User: What is the target, and where does the binder sit?

Advisor: The target is an antibiotic biosynthesis monooxygenase from Pontixanthobacter. The site is a largely hydrophobic surface formed by helices, neighboring strands and a loop, with charged residues around its rim. Every structure and change in binding discussed here is computed, not measured.

User: Here is the target sequence: MITVIGKIKLPVDQVEKAREALVKAVAATRAEEGCIEYNFAEDVTEPGVLRISEVWDSKERLAPHFKSAHMVEFMTVAATLDVTERKVTMYEVSGSTPL

The starting minibinder has 94 residues: GEERSVTLEELRRLADWLGFYFAMLDGFARLKFFPKNGTATFIFETKNGNVVEFTFTKDDNGSFELTTDPEDLDEEAREILEILEEVLERLRSR

Predicted starting complex, target first:
């Protein structure tokens, strides 16, 4: 099982374009086999920052994910965005306990 | 359907996104940009430690000509190339 946590930062005037693309990409990604969580959230205290959280049942899910039509479409939009910061970490986890 | 030139900045951003994604797959991708000739080279290291280069050179018509080193790609490198080509085609159609 893997967990991905991070952020990207965009110029504020590009957030709407990113949001429109991400709404579609997130919906499609959540339907992928092995996707447990997939979220992009606007940070209410940091304009232009999008917080990322993902949970996948295995690392082997990531290759089909990156090859998917919805991620190809997202990358096409992302190539037009001025990402000024990117900090993302993948954690390989041995288990989880719901509270 | 109308074509436009993909900008070098768009290629750079695409390389940054792909580099991030490949790091998550225990792969490795870097972009080396050679502005003198309008050439962008994506360098990808496969899981087996082989280095593969995809070089896009802008032709006189504003299209990119692709060359690869090695010329014969393994399955992983071919899949990566398919992603690059599809994204570039969609960018050209915007």
């Amino acid at each position: 099982m893997i967990t991905v946590i991070g952020k990207i930062k965009l110029p504020v005037d590009q957030v709407e374009k990113a949001r429109e693309a991400l709404v579609k990409a997130v919906a499609a990604t959540r339907a992928e086999e092995g996707c447990i969580e997939y979220n992009f959230a606007e940070d209410v205290t940091e304009p232009g920052v999008l917080r990322i959280s993902e949970v996948w049942d295995s690392k082997e899910r990531l290759a089909p994910h990156f090859k998917s039509a919805h991620m190809v479409e997202f990358m096409t939009v992302a190539a037009t965005l001025d990402v000024t910061e990117r900090k993302v970490t993948m954690y390989e986890v041995s288990g989880s306990t719901p509270l | 359907g109308e074509e436009r030139s993909v900008t070098l900045e768009e290629l750079r951003r695409l390389a940054d996104w792909l580099g991030f994604y490949f790091a998550m797959l225990d792969g490795f991708a870097r972009l080396k940009f050679f502005p003198k000739n309008g050439t962008a080279t994506f360098i990808f290291e496969t899981k087996n430690g082989n280095v593969v280069e995809f070089t896009f050179t802008k032709d006189d018509n504003g299209s990119f000509e692709l060359t690869t080193d090695p010329e014969d790609l393994d399955e992983e490198a071919r899949e990566i190339l398919e992603i690059l080509e599809e994204v570039l085609e969609r960018l050209r159609s915007r």

How do they meet?

Advisor: The binder's first helix lays W17, F20, Y21 and M24 across the hydrophobic surface, while R13 reaches the target's loop. Binder L25 and D26 follow in a loop of their own. The second helix lines up I83, V87 and L91 against the target's helices.

User: What does M24F do in the binder's first helix?

Advisor: It is predicted to leave binding about the same, so the parent sequence, the best design so far, keeps M24. Methionine rests against target V4, L62 and F66. Phenylalanine retains these and reaches V88 and M90 too, suggesting room for a ring but little reward for it.

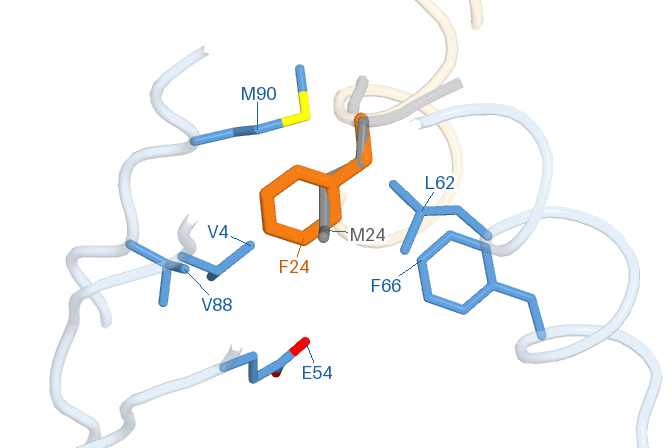
Binder M24F is shown with the old side chain gray, the new one orange, and target residues including V4, L62, F66, V88 and M90 blue. Each close-up shows one of several predicted models, with close polar atoms joined by dashes; the text follows the consensus of the predictions, so the two can differ.

User: And D16F, in the same helix?

Advisor: This substitution is predicted to weaken binding and is dropped. Aspartate only grazes target R86, whereas phenylalanine contacts target V83 and R86, with a backbone hydrogen bond to the latter. The added contacts don't explain the loss, though removing a negative charge near arginine may matter.

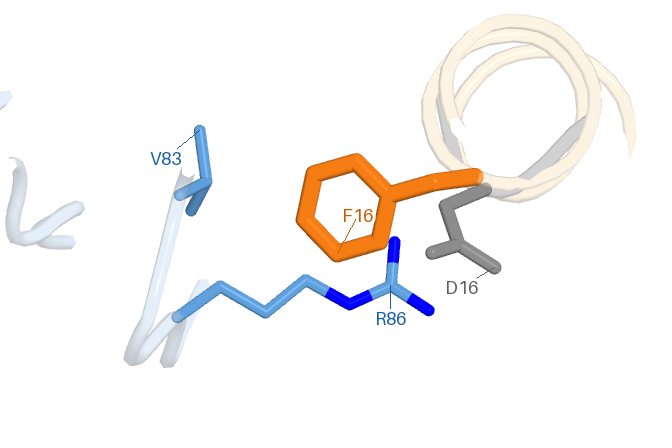
Binder D16F appears beside target V83 and R86.

User: What about reversing a first-helix charge with E10K?

Advisor: That is expected to reduce affinity, so E10 stays. Both side chains merely brush target A79 and T80, leaving no explanation in the direct contacts.

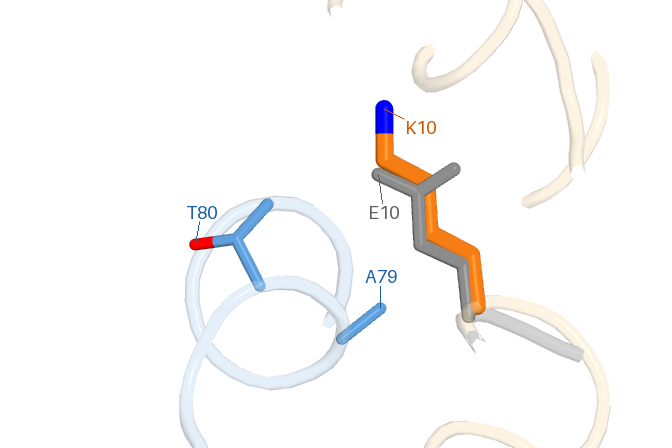
Binder E10K is drawn with target A79 and T80.

User: How does D26S fare in the binder's loop?

Advisor: It is predicted to be harmless but offers no gain, and the parent sequence stands. Aspartate forms a salt bridge with target K59, while serine has no lasting partner. The bridge seems dispensable, as is common where water competes for charged groups.

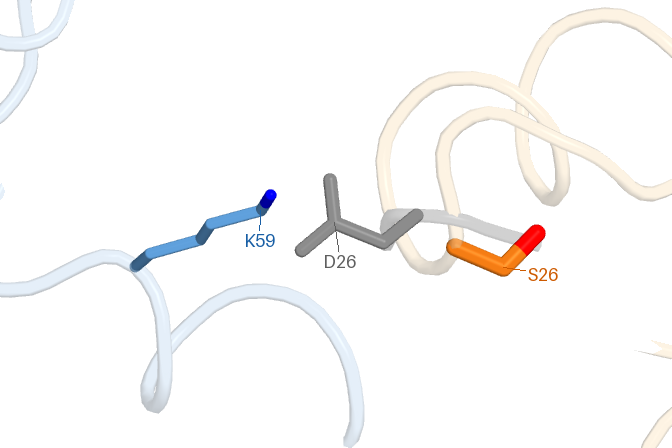
Binder D26S is shown near target K59.

User: What happens with D26E/I83R/E86D/R94F?

Advisor: The combination is predicted to destabilize the complex and is discarded. Binder E26 keeps the bridge to target K59 but approaches the like-charged E92. In the second helix, R83 loses target F66, and the shorter D86 nearly lets go of target V72. The terminal F94 gains target T76, V77 and T80, apparently without compensating. No single substitution can be blamed.

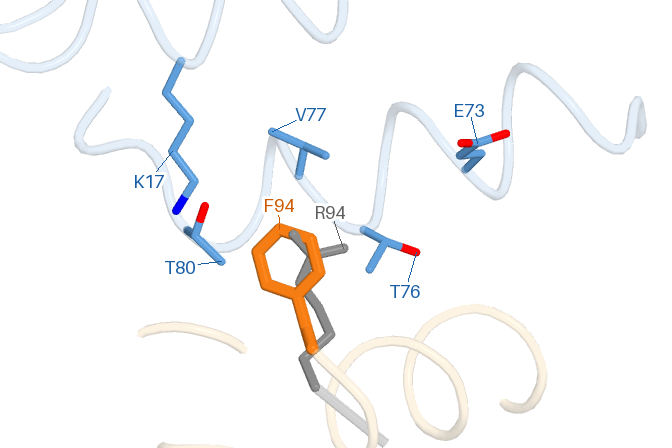
Binder R94F is shown with target residues including T76, V77 and T80.

User: And a round with F20Y/D26Q/I83Y/R90N?

Advisor: This variant is predicted to bind worse and is set aside. Binder Y20 hydrogen-bonds to the backbone of target R86 but loses V88, and binder Q26 lacks the bridge to K59. In the second helix, Y83 trades target F66 for V72, while N90 keeps target T76 but gives up V72 and E73. Lost hydrophobic contact may outweigh the new hydrogen bond.

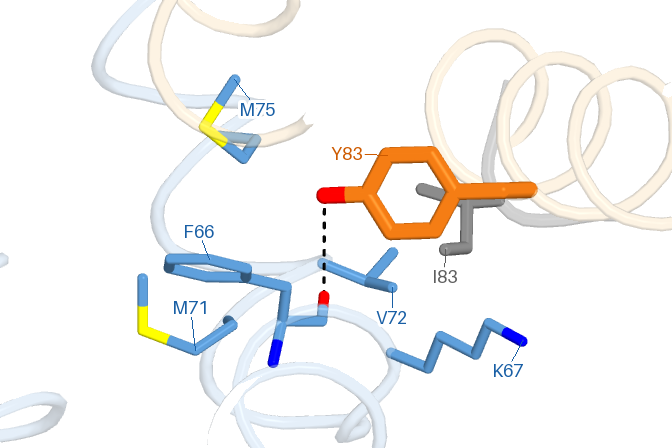
Binder I83Y appears among target F66, K67, M71, V72 and M75.

User: What comes of E10W/E86D/V87F/R94Y?

Advisor: Together they are predicted to be harmful, so none is kept. Binder W10 gains contact with target T76, A79 and T80, including a hydrogen bond to the T76 backbone, but binder R13 loses its hold on target L81. Binder F87 meets the same residues as valine, D86 withdraws from target V72, and Y94 stays marginal. Added bulk may be displacing existing interactions.

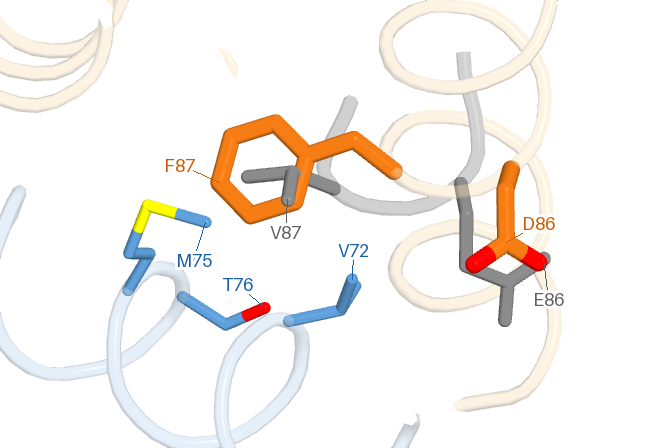
Binder V87F/E86D is drawn against target V72, M75 and T76.

User: How about D16T/L18I/E86I/L91E?

Advisor: This set is expected to reduce affinity sharply and is rejected. No reliable bound arrangement emerges, so only the old contacts offer clues. Binder L91 lies against target T76 and A79, where a glutamate could be costly to shield from water. The other substitutions, near target R86, M75 and V72, may also contribute.

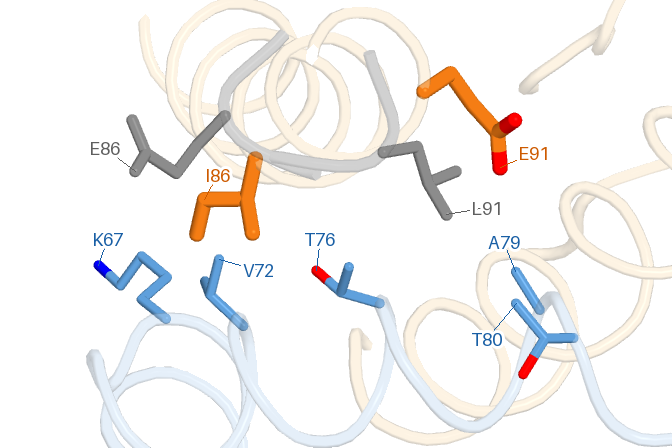
Binder E86I/L91E is overlaid on the parent sequence's pose, near target V72, T76 and A79.

User: And I83E/V87H/L91I/R94N, toward the binder's C terminus?

Advisor: These are predicted to destabilize the complex greatly, and the parent sequence is unchanged. The variant cannot be placed with confidence. Binder I83, V87 and L91 form a nonpolar stripe facing target residues including F66, V72, M75 and A79. Glutamate and histidine plausibly disrupt it, though neither is tested alone.

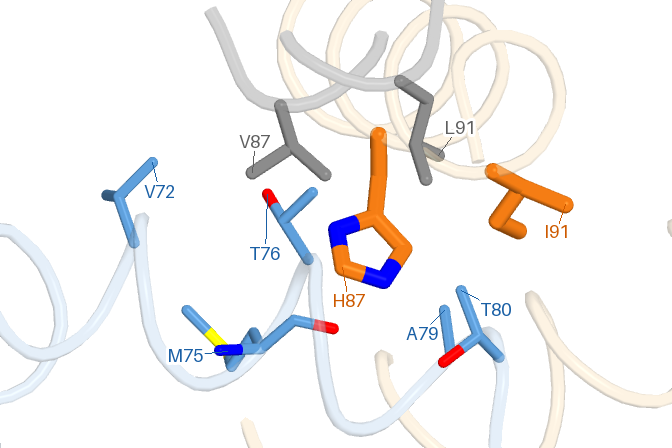
Binder V87H/L91I is shown with target V72, M75, T76, A79 and T80.

User: What does R94Q do by itself?

Advisor: It is predicted to strengthen binding and enters the parent sequence. The terminal arginine only skims target T76 and V77, and glutamine similarly skims T76 and T80. Elsewhere, binder E9 no longer sits close to the like-charged target D82, and binder R90 loses its bridge to target E73. Both shifts also accompany D26E/I83R/E86D/R94F, so the contacts don't clearly account for the gain.

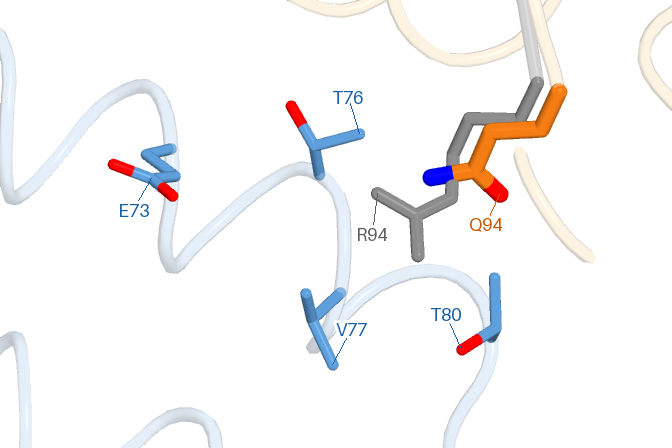
Binder R94Q appears beside target E73, T76, V77 and T80.

User: On that background, what about R13V in the first helix?

Advisor: Valine is predicted to weaken binding, so R13 remains. Arginine hydrogen-bonds to the backbone of target A79 and L81 and leans against D82. Valine's side chain cannot donate hydrogen bonds and touches only A79. Other contacts shift as well, with binder L25 losing target L62 and F66. The backbone bonds may help position the helix.

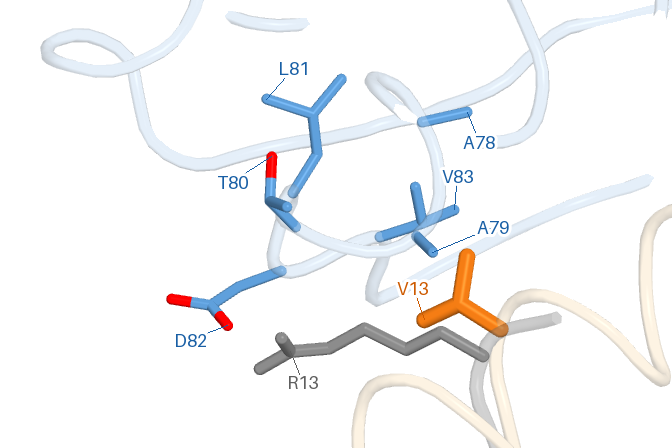
Binder R13V is drawn with target residues A78 through V83.

User: What is the outcome for Y21N/E79D/I83V/E86A?

Advisor: This combination is expected to enhance affinity, and all four substitutions join R94Q in the parent sequence. In the first helix, N21 keeps target F66 but releases M75. In the second, binder V83 picks up M75 while still touching K67, D79 preserves the salt bridge to target K67, and A86 still meets target V72. Binder M24 also gains target M90. Every new side chain is smaller, which may let the helices settle more snugly, but the credit belongs to the group.

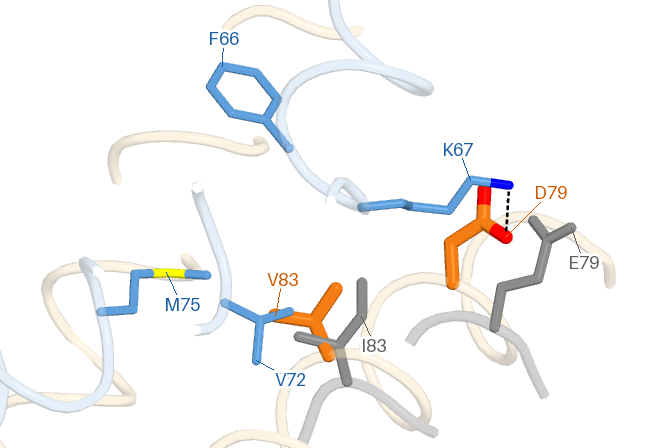
Binder I83V/E79D is shown with target F66, K67, V72 and M75.

User: How does E10S/L18K/L25A/D79G compare with that parent sequence?

Advisor: It is predicted to bind far worse, with no dependable placement, and is dropped. Binder L18K puts a charge where leucine touches target M75. L25A trims a side chain covering target L62, A63 and F66, and D79G removes the bridge to target K67 while introducing a poor helix former. Any of these could contribute.

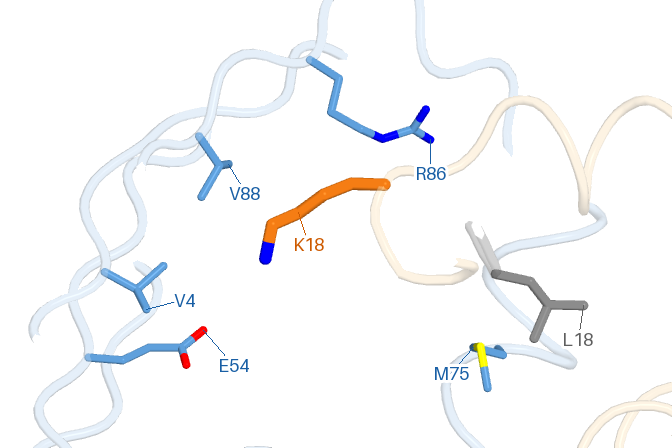
Binder L18K is superimposed on the parent sequence's pose, with target residues including M75, R86 and V88.

User: What about R13N?

Advisor: Predicted affinity is essentially unchanged, and the parent sequence retains arginine. Asparagine loses the salt bridge to target D82 but preserves the hydrogen bonds to the A79 and L81 backbone. Set beside the valine result, this suggests that hydrogen bonding matters more here than positive charge.

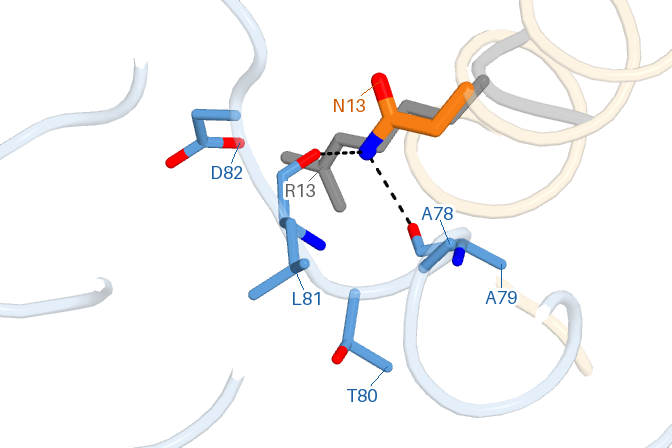
Binder R13N appears alongside target residues A78 through D82.

User: And E10K/L14I/L18E/N21E, all in the first helix?

Advisor: They are predicted to be very harmful and are not carried forward. The bound geometry is uncertain, but in the parent sequence, L18 touches target M75 and N21 touches target F66. Carboxylates would probably suit these nonpolar partners poorly. E10K, unfavorable alone in an earlier round, may add to the cost.

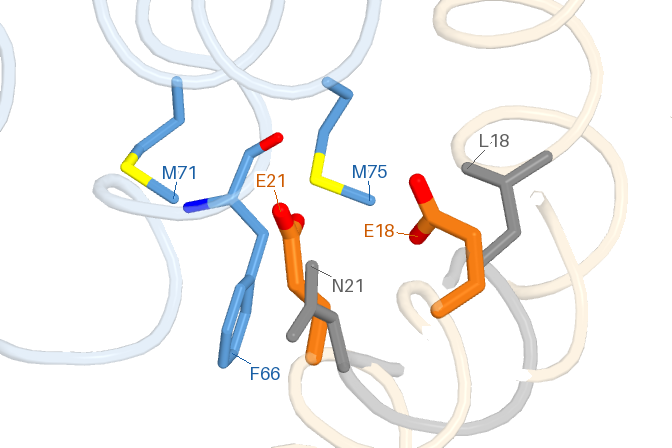
Binder N21E/L18E is drawn with target F66, M71 and M75.

User: What does R13N/D16N/F20H/L25V give?

Advisor: It is expected to reduce affinity, so the parent sequence stays. Binder N13 keeps its backbone hydrogen bonds, while N16 has no persistent partner. Binder H20 still meets target R86 and V88, and V25 still meets target L62, A63 and F66. The more polar ring and shorter branch may cover them less well. Contact between binder L18 and target M75 also disappears, as does the bridge to target K59, so the cause is unresolved.

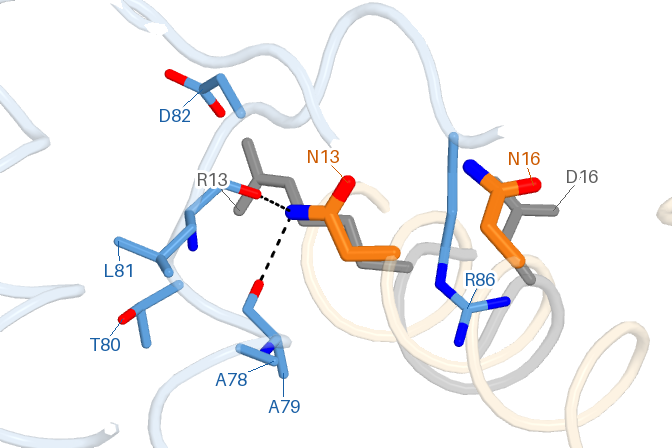
Binder R13N/D16N is shown with target residues including A79, L81, D82 and R86.

User: How does F22L fare in the first helix?

Advisor: It is predicted to be harmless, with no advantage, and is not adopted. Phenylalanine touches target F66, whereas leucine makes no consistent contact, so that interaction appears to contribute little.

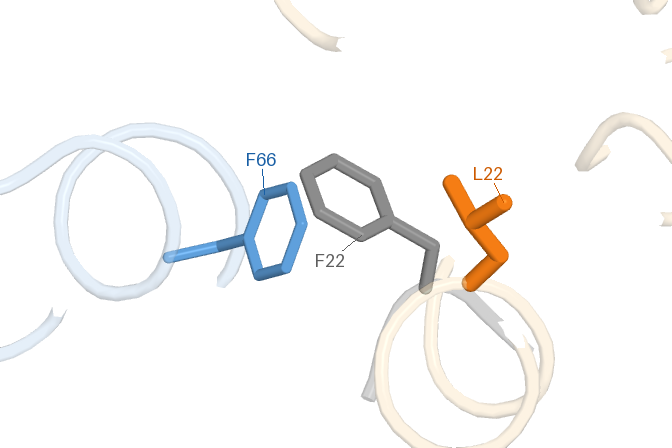
Binder F22L appears next to target F66.

User: What about R13L/N21K/V87A/R90K?

Advisor: This set is predicted to weaken binding severely and is rejected, with no trustworthy bound structure. Binder L13 cannot make arginine's hydrogen bonds, and K21 would bring charge beside target F66. Binder A87 offers less surface to target V72, M75 and T76, while K90 conserves the charge near T76. Several losses may combine.

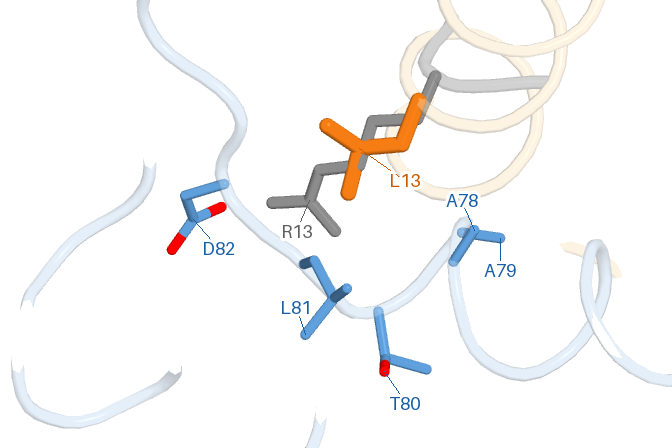
Binder R13L is drawn beside target residues A78 through D82.

User: Which design comes out best overall?

Advisor: The one carrying Y21N/E79D/I83V/E86A/R94Q, which is predicted to bind far better than the start. Its sequence is: GEERSVTLEELRRLADWLGFNFAMLDGFARLKFFPKNGTATFIFETKNGNVVEFTFTKDDNGSFELTTDPEDLDEEARDILEVLEAVLERLRSQ

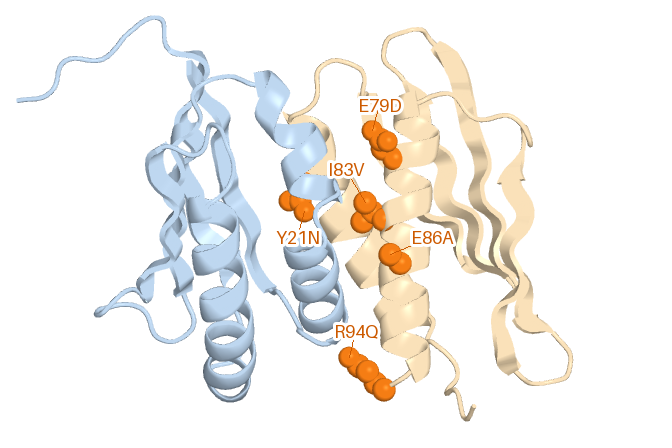
The whole final complex shows the target in pale blue and the binder in pale orange, with side chains that differ from the start as orange spheres.

User: So what does this target want from a binder?

Advisor: The predictions favor a hydrophobic center. Binder W17 sits among target I8, F74, A78 and V83, though no substitution tests it. Binder F20 covers target R86 and V88, while binder M24 and L25 cover L62 and F66, with phenylalanine also tolerated at 24. Nonpolar binder L18, V87 and L91 face the target helix from V72 to A79.

At the rim, the predictions favor a hydrogen-bond donor at binder position 13, arginine or asparagine, and glutamine over arginine at 94. They also favor smaller side chains at 21, 79, 83 and 86 as a group, keeping an acid at 79 opposite target K67. Binder positions 22 and 26 appear more forgiving.

They disfavor E10K, R13V and D16F individually, and added contacts alone do not promise higher predicted affinity. Every set with a large predicted loss puts a new charge on the binder's contact face, at 18, 21, 83 or 91. Those charges are never tested alone, but they are the clearest pattern to avoid.